How can a protein grip a surface where oily side chains lie right beside charged and polar ones? It has to cover the first kind while leaving the second with hydrogen-bond partners or water. That is the problem posed by this site on the tRNA threonylcarbamoyladenosine biosynthesis protein TsaE from Chitinophagales, and the binder is a nanobody. Everything said here about binding, structures and outcomes alike, comes from computational prediction rather than measurement.

The target sequence is: MTKNFSLSSLERLPDLASEIFLFCPNKKIFALSGEMGSGKTTLIGALCRMLGVKDRVTSPTFPIVNEYYATGRISHIDLYRLNSISEVLNIGIEEYLAGNEYCFIEWPQLIKILLPSDTVFIKIECDKEKRKITITSS

The starting nanobody is: QVQLVETGGGLVQPGGSLRLSCTASGFTFSNALMTWYRQAPGKQRELVAVISADGSTSNYTDSVRGRFTISRDNTKNMVYLQMNSLKPEDTAVYYCNVPFSGSWGQGTQVTVSS

Computed backbone of the complex, before any changes:
């Protein structure tokens, strides 16, 4: 199943986040792709806020993994700095993917083969001032 | 452990209204996105509405948009579904839920009879 959205204003981020949860009920693994500065971390922040995260959501580019807490643990993973599947396995990615907890992954290209079949893929494309968001869910 | 209790269902004529209530316990309610689902006879359980943990953002499937309103009261650990302009297609058992809890209540039956 695939659904497309346009986002022209950050004011509409809460609405977009609600549309994603409406389209993808009971999904836990979200893999976000898009160019640097396309809004991956910003969208993850809106999703986390809907889930009840109170903490500031920031890019985990350097620590690789940030954890937040709401009803349970929420993992935010940024694979940008990793260059091989071996490096990703060394951070213990499989435990985050096997858990029954929300997991948001930026730059998932290296690990598509490791992702569960019920992973939600979100692609953010920039077109001038607006964003096209494509959501693919099984 | 998570407990969810739905009330407010009943028999109503087309065009009528009902207000469903859900009492939640066993988790920090104000830190949880809440949902309403429904299950018609012989159908799969389907999502109807979603509301953010702080109540500021809500959304609906197209079949109920404009007719149903989800709301919450975090001081009472309650989530609500106001159902207006009811149609026979809305006949179902309605459930509230917190994602990934694995727990479901008994649900509350809504019957819209022509």

Residues are numbered sequentially along each chain, not by an antibody scheme. The target's helices supply Phe21, Leu22, Met50 and Leu51, along with polar Ser18 and Glu19, and its loops add Asn26, Lys28, Thr71 and Tyr102. Mutations always belong to the nanobody, and each design is built on and compared with the best design so far.

What does N31F/L33I do in the CDR1 loop? Asn31 hydrogen-bonds to target Lys54, makes a backbone hydrogen bond with Thr71 and rests on Ala70, while Leu33 lies against target Phe21, Met50 and Leu51. The calculation strongly disfavors the pair and finds no reliable binding arrangement. Losing a polar amide or moving leucine's branch closer to the backbone could each be responsible.

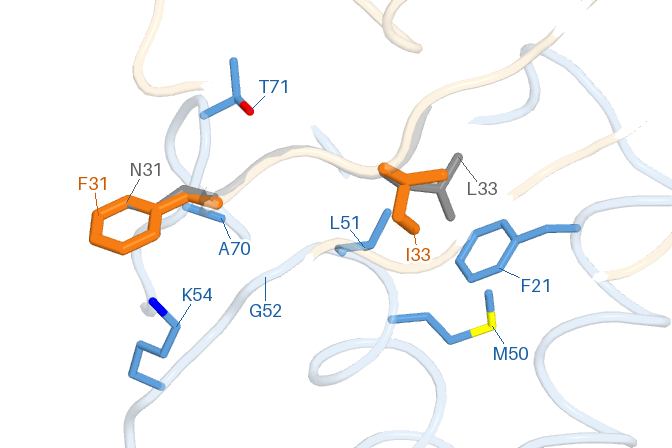
N31F/L33I is overlaid on the earlier pose near target Phe21, Met50 and Lys54, with old side chains gray, new ones orange and target residues blue. Only one of the repeated predictions is pictured each time, with dashes for its possible hydrogen bonds; the text goes by what most predictions agree on, which may be fewer bonds.

How does S52M fare in CDR2? Ser52 sits against target Met50. The design ranks far worse, and its placement on the target is uncertain. Two methionines can pack well together, but this spot probably has room only for a short side chain.

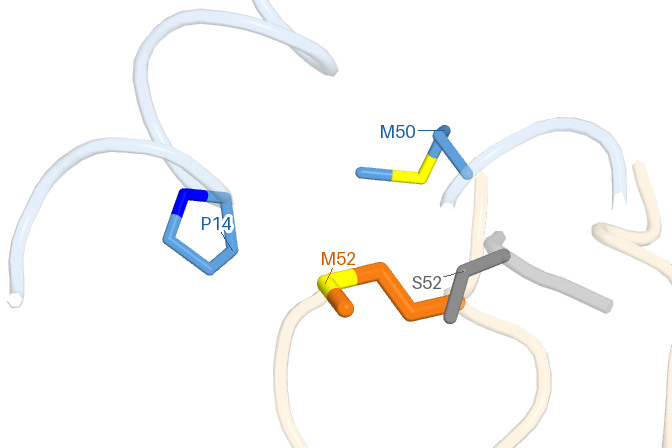
S52M is shown with target Pro14 and Met50.

What comes of N31I/L33I/T57F/F100G? Besides the two CDR1 residues, this replaces Thr57, which touches target Pro14 and Met50, and Phe100, which lies across target Asn26, Lys27, Lys28, Asn100 and Tyr102. A large loss is predicted, with no dependable model of the complex. All three CDR loops change at once, so no single mutation can be blamed.

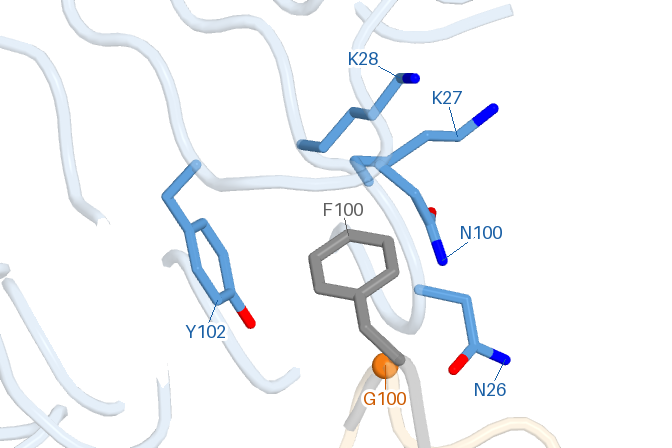
F100G is overlaid on the earlier pose beside target Asn26, Lys28 and Tyr102.

And P99F, in CDR3? Pro99 only grazes target Tyr102. The mutation is predicted to be severely damaging, and the nanobody finds no convincing position. A broad, rigid aromatic ring may be the wrong shape for the space here.

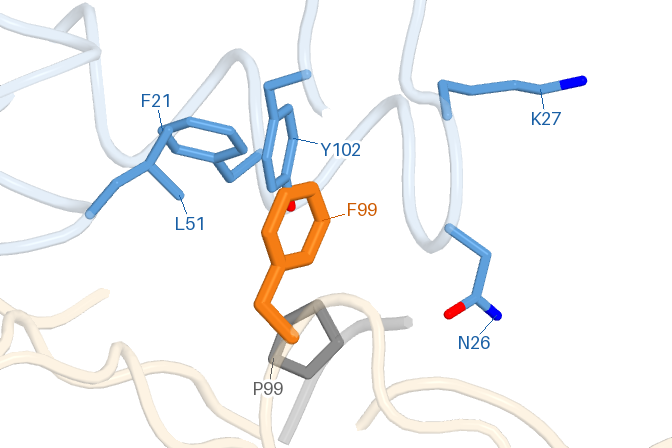
P99F is overlaid on the earlier pose near target Phe21, Asn26 and Tyr102.

What does N31I do by itself? It replaces the amide that reaches target Lys54, on a residue that also meets Ala70 and Thr71. This design ranks worse. Ile31 keeps the Ala70 contact but neither hydrogen bond, and the nanobody's Asn59 stops packing on target Leu22. Hydrocarbon at this polar edge apparently fails to repay the lost bonds.

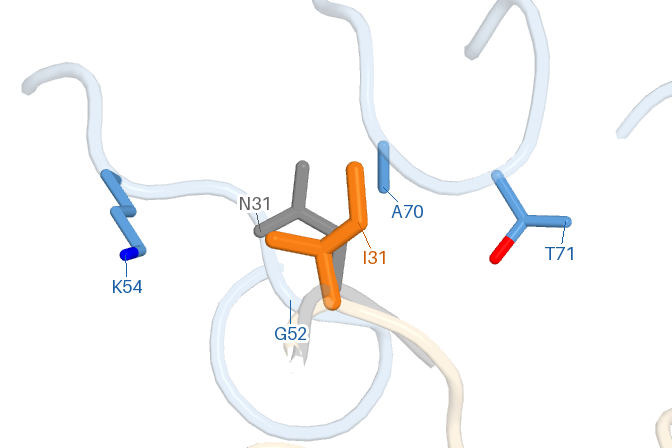
N31I is shown with target Lys54, Ala70 and Thr71.

How is L33P received? Leu33 covers the hydrophobic cluster of target Phe21, Met50 and Leu51. The mutation is predicted to destabilize the complex greatly, leaving no trustworthy pose. Proline lacks leucine's reach and a backbone NH, so it may both uncover the cluster and distort the nanobody's chain.

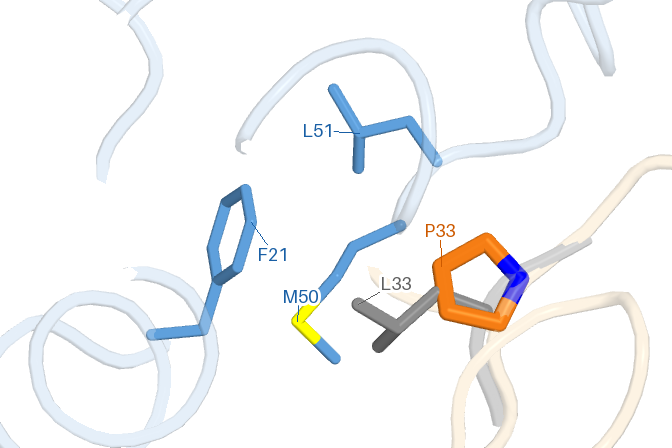
L33P is overlaid on the earlier pose with target Phe21, Met50 and Leu51.

What is the effect of one added hydroxyl, A53S? Ala53 forms a backbone-to-backbone hydrogen bond with target Met50. The result is a predicted loss. Ser53 retains that bond, but the nanobody's Asn31 lets go of target Lys54, which suggests that the hydroxyl disturbs the neighboring polar contact.

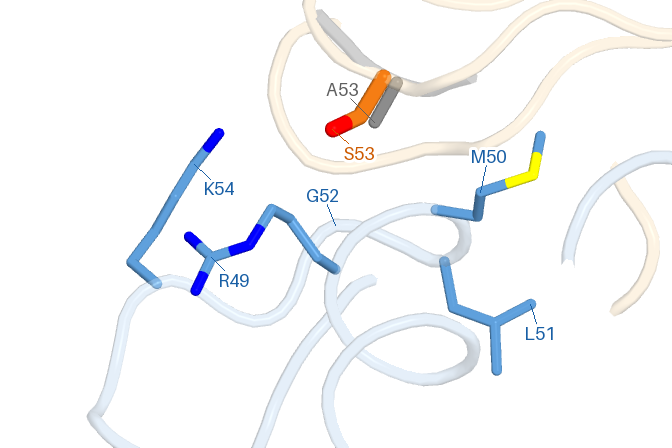
A53S is shown with target Arg49, Met50 and Lys54.

What happens with N31H/L33W/P99V/F100D? Asn31 and Leu33 hold the target's Lys54 and hydrophobic cluster, while Pro99 and Phe100 face its Tyr102 and nearby loop. The combination ranks far worse and cannot be placed with confidence. Aspartate might seem suited to target Lys27 and Lys28, but its effect cannot be separated from the others, including a bulky tryptophan at the center.

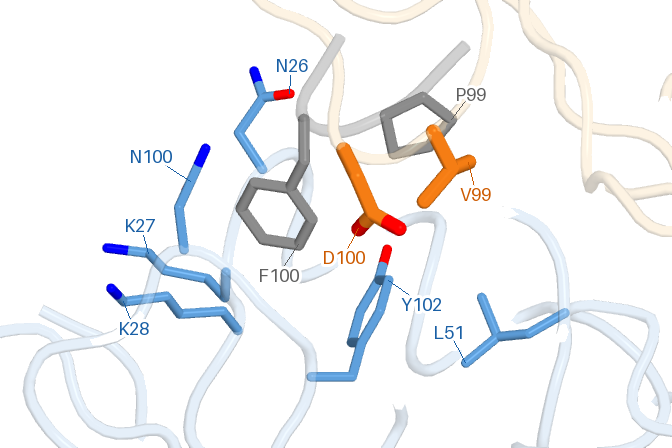
P99V and F100D are overlaid on the earlier pose near target Lys27, Lys28 and Tyr102.

What about T57F alone? Thr57 nestles against target Pro14 and Met50. The calculation disfavors it heavily and gives no clear binding mode. These neighbors are nonpolar, so the likelier difficulty is the ring's size rather than its oiliness.

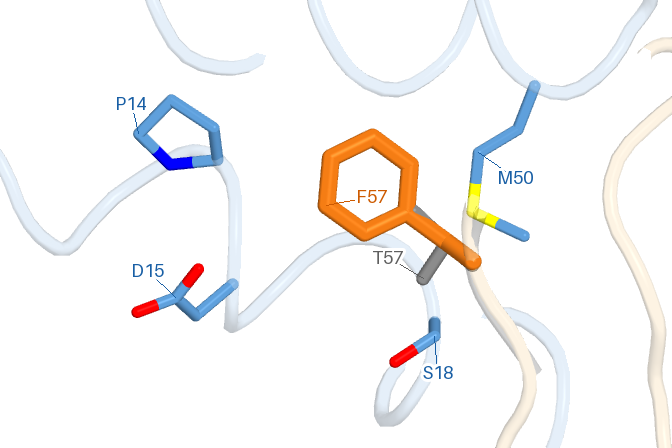
T57F is shown with target Pro14, Ser18 and Met50.

And F100G alone? It removes the ring that spreads over target Asn26, Lys27, Lys28, Asn100 and Tyr102. The mutation is predicted to be advantageous, and this becomes the best design so far. Gly100 gives up that packing and makes a backbone hydrogen bond to target Asn26. This largely polar patch seems to prefer a close, flexible main chain to an aromatic cover. The earlier four-mutation design containing F100G presumably suffers from its other changes.

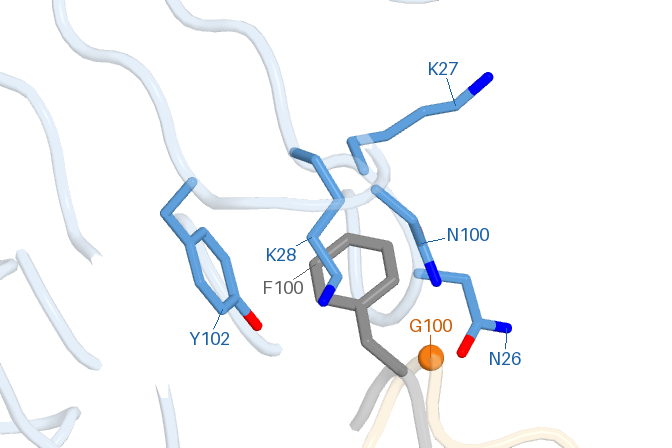
F100G is shown with target Asn26, Lys28 and Tyr102.

With Gly100 in place, how does L33W/T57F do? Both old residues touch target Met50, with Leu33 also on Phe21 and Leu51, and Thr57 on Pro14. A steep loss is predicted, and the docking is unresolved. This agrees with the result for T57F alone and leaves tryptophan's share unknown.

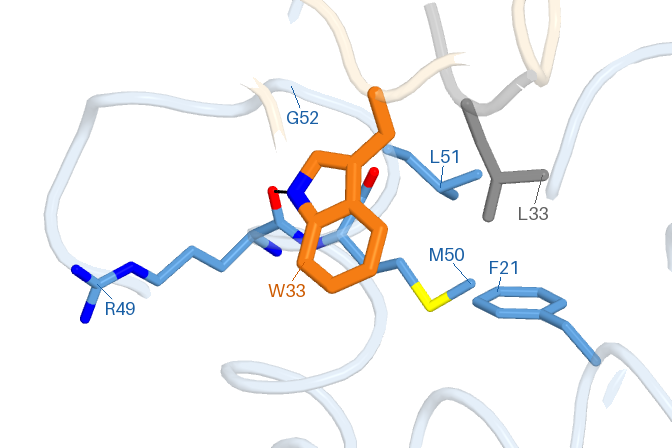
L33W is shown with target Phe21, Met50 and Leu51.

Where does V50L/N59D/P99A/G100I lead? Val50 brushes target Ser18 and Leu22, while Asn59 packs on both and hydrogen-bonds to Ser18 and Glu19. Pro99 lightly touches the target's Asn26 region, where Gly100 makes its backbone bond. The design is predicted to be very damaging, with no credible pose. Aspartate could repel target Glu19 and isoleucine could obstruct the backbone's approach, though neither is tested alone.

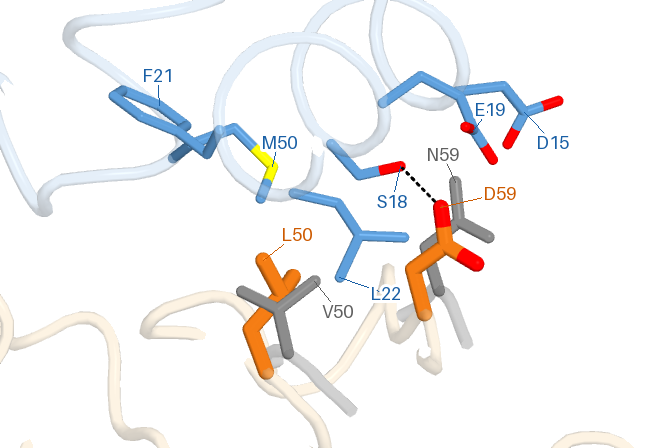
V50L and N59D are shown with target Ser18, Glu19 and Leu22.

What does S52R bring? It exchanges the small serine against target Met50 for a long, positively charged side chain. It ranks far worse, and no arrangement emerges with confidence. Methionine and arginine differ in charge but share length, which points to crowding as the common cause.

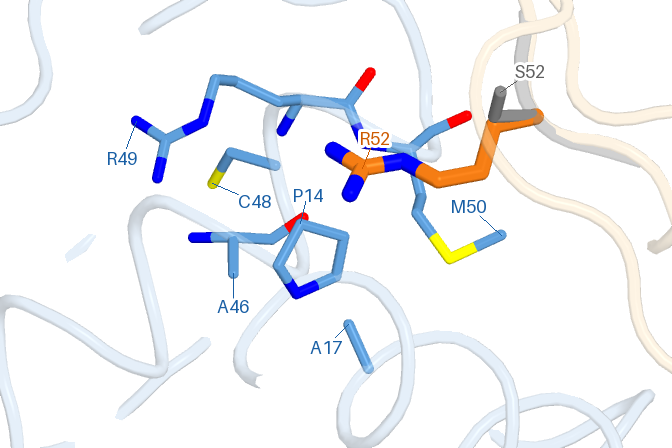
S52R is overlaid on the earlier pose near target Pro14, Arg49 and Met50.

How does the calculation treat F29R/T57V? Phe29 has no consistent contact with the target, and Thr57 meets its Pro14 and Met50. The pair is favored and is carried forward. Val57 keeps both contacts, and Arg29 makes no lasting one. The nanobody's Val50 now packs on target Leu22 and its Gly100 gains a backbone bond to target Asn100, while Asn31 leaves target Ala70. Valine has threonine's shape with a methyl for the hydroxyl, plausibly suiting nonpolar neighbors, but the credit cannot be divided.

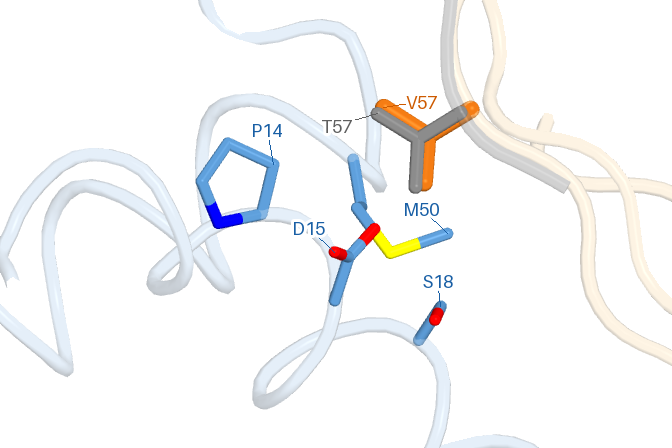
T57V is shown with target Pro14 and Met50.

What follows from S30G/N31R/A32G/P99M? By now Ser30 makes no regular contact, Asn31 skims target Leu51 and Thr71, and Ala32 skims Thr71. Pro99 just reaches target Pro25, Asn26, Lys28 and Tyr102. The set is predicted to stabilize the complex and becomes the best design so far.

Met99 packs on target Phe21, Pro25 and Asn26 and makes a backbone hydrogen bond to Tyr102. The new CDR1 residues touch only lightly, but the nanobody's Phe27 now meets target Thr71 and its Arg29 meets Tyr69. Gly100 trades its bond with target Asn100 for one with Lys28. Flexible methionine may fit where phenylalanine could not, and the glycines may let CDR1 settle closer, although the four mutations are only judged together.

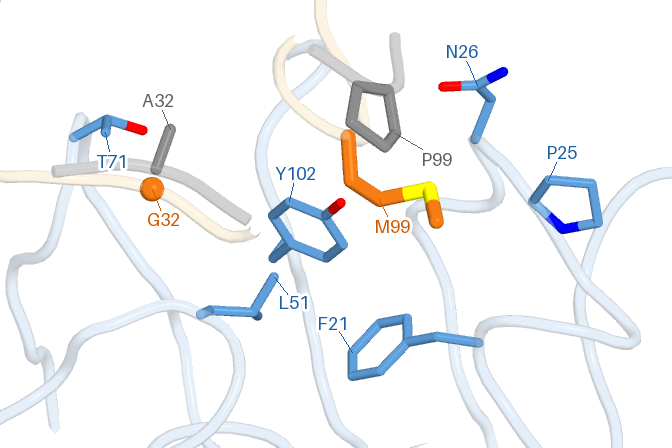
A32G and P99M are shown with target Phe21, Asn26, Thr71 and Tyr102.

What does G32P do to this loop? Gly32 makes glancing contact with target Leu51 and Thr71. The calculation disfavors the change by a wide margin. Pro32 packs on target Thr71, but the nanobody's Phe27 loses that same partner and its Met99 loses target Asn26. Proline's restricted backbone probably forces a loop shape that costs more than its own contact provides.

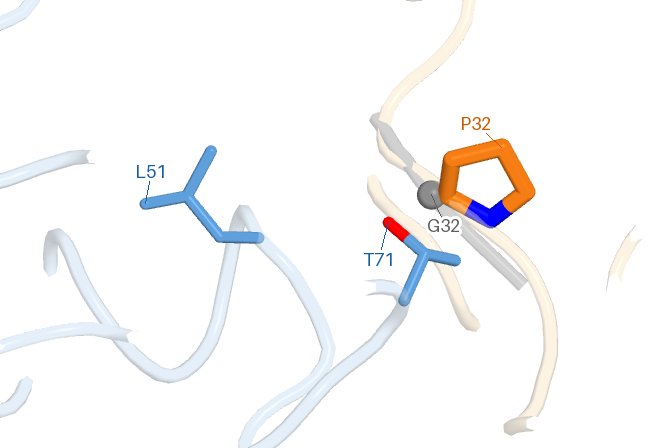
G32P is shown with target Leu51 and Thr71.

What is predicted for L33F/S52D/A53L/N59R? Leu33, Ser52 and Ala53 all engage target Met50, and Asn59 bonds to target Ser18 and Glu19. The loss is large, and the modelled binding position is unreliable. Arginine could in principle pair with Glu19, but enlarging three residues around Met50, one of them now charged, may overwhelm any such benefit.

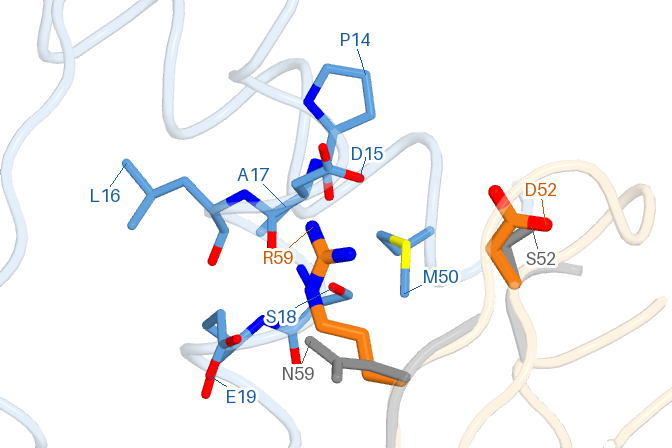
S52D and N59R are overlaid on the earlier pose near target Ser18, Glu19 and Met50.

How does R29Q/L33F compare? Arg29 lies on target Tyr69 and Thr71, and Leu33 on target Phe21, Met50 and Leu51. This design ranks far worse. The nanobody shifts, Gln29 holds no stable contact, and Phe33 keeps only target Met50, adding a backbone bond to it. Met99 also reaches that residue, but the nanobody's Phe27, Tyr37 and Val50 lose target Thr71, Asn26 and Leu22, respectively. The ring may pry the surfaces out of register, though losing arginine could contribute.

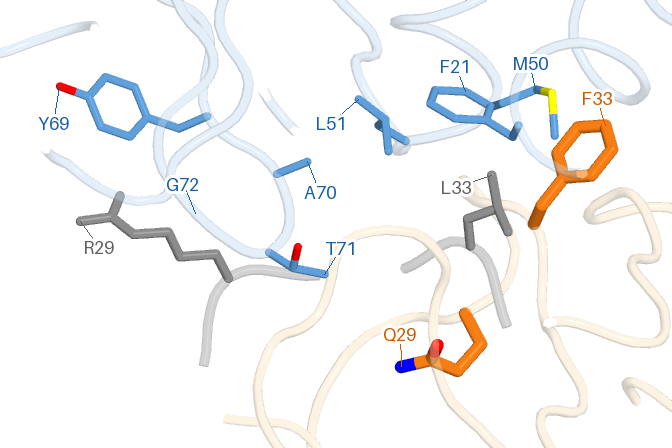
R29Q/L33F is shown with target Phe21, Met50, Tyr69 and Thr71.

The best design overall carries F29R/S30G/N31R/A32G/T57V/P99M/F100G. It ranks far better than the start, and its interface is predicted with confidence.

Its sequence is: QVQLVETGGGLVQPGGSLRLSCTASGFTRGRGLMTWYRQAPGKQRELVAVISADGSVSNYTDSVRGRFTISRDNTKNMVYLQMNSLKPEDTAVYYCNVMGSGSWGQGTQVTVSS

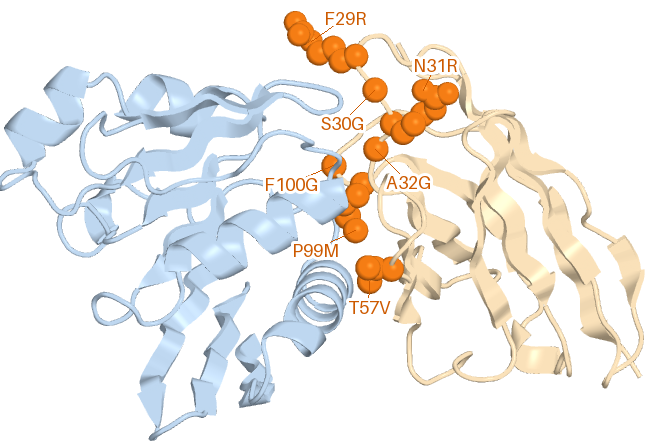
The final complex has the target in pale blue, the nanobody in pale orange and side chains that differ from the start as orange spheres.

What, then, does this target want from a binder? The predictions favor closely fitted aliphatic side chains over its hydrophobic center: Leu33 on target Phe21, Met50 and Leu51, Val57 on Pro14 and Met50, and flexible Met99 on Phe21 and Pro25. The nanobody's Leu47, Val50 and Thr61 cover target Leu22. Beside target Met50, they favor small residues, Ser52 and Ala53, the latter bonding through its backbone.

At the polar rim, the favored design keeps hydrogen bonds from Asn59 to target Ser18 and Glu19 and from Tyr37 to target Asn26. Gly100 offers bare backbone to target Asn26 and Lys28, and a glycine-containing CDR1 lays Phe27 and Arg29 against the target's Tyr69 and Thr71 region.

The calculations argue against long side chains at nanobody position 52, phenylalanine at 57, 99 or 100, isoleucine at 31, serine at 53 and proline at 32 or 33. Every design that replaces Leu33 ranks far worse, although only proline is tested alone. Overall, the predictions favor a snug fit and available backbone over added bulk.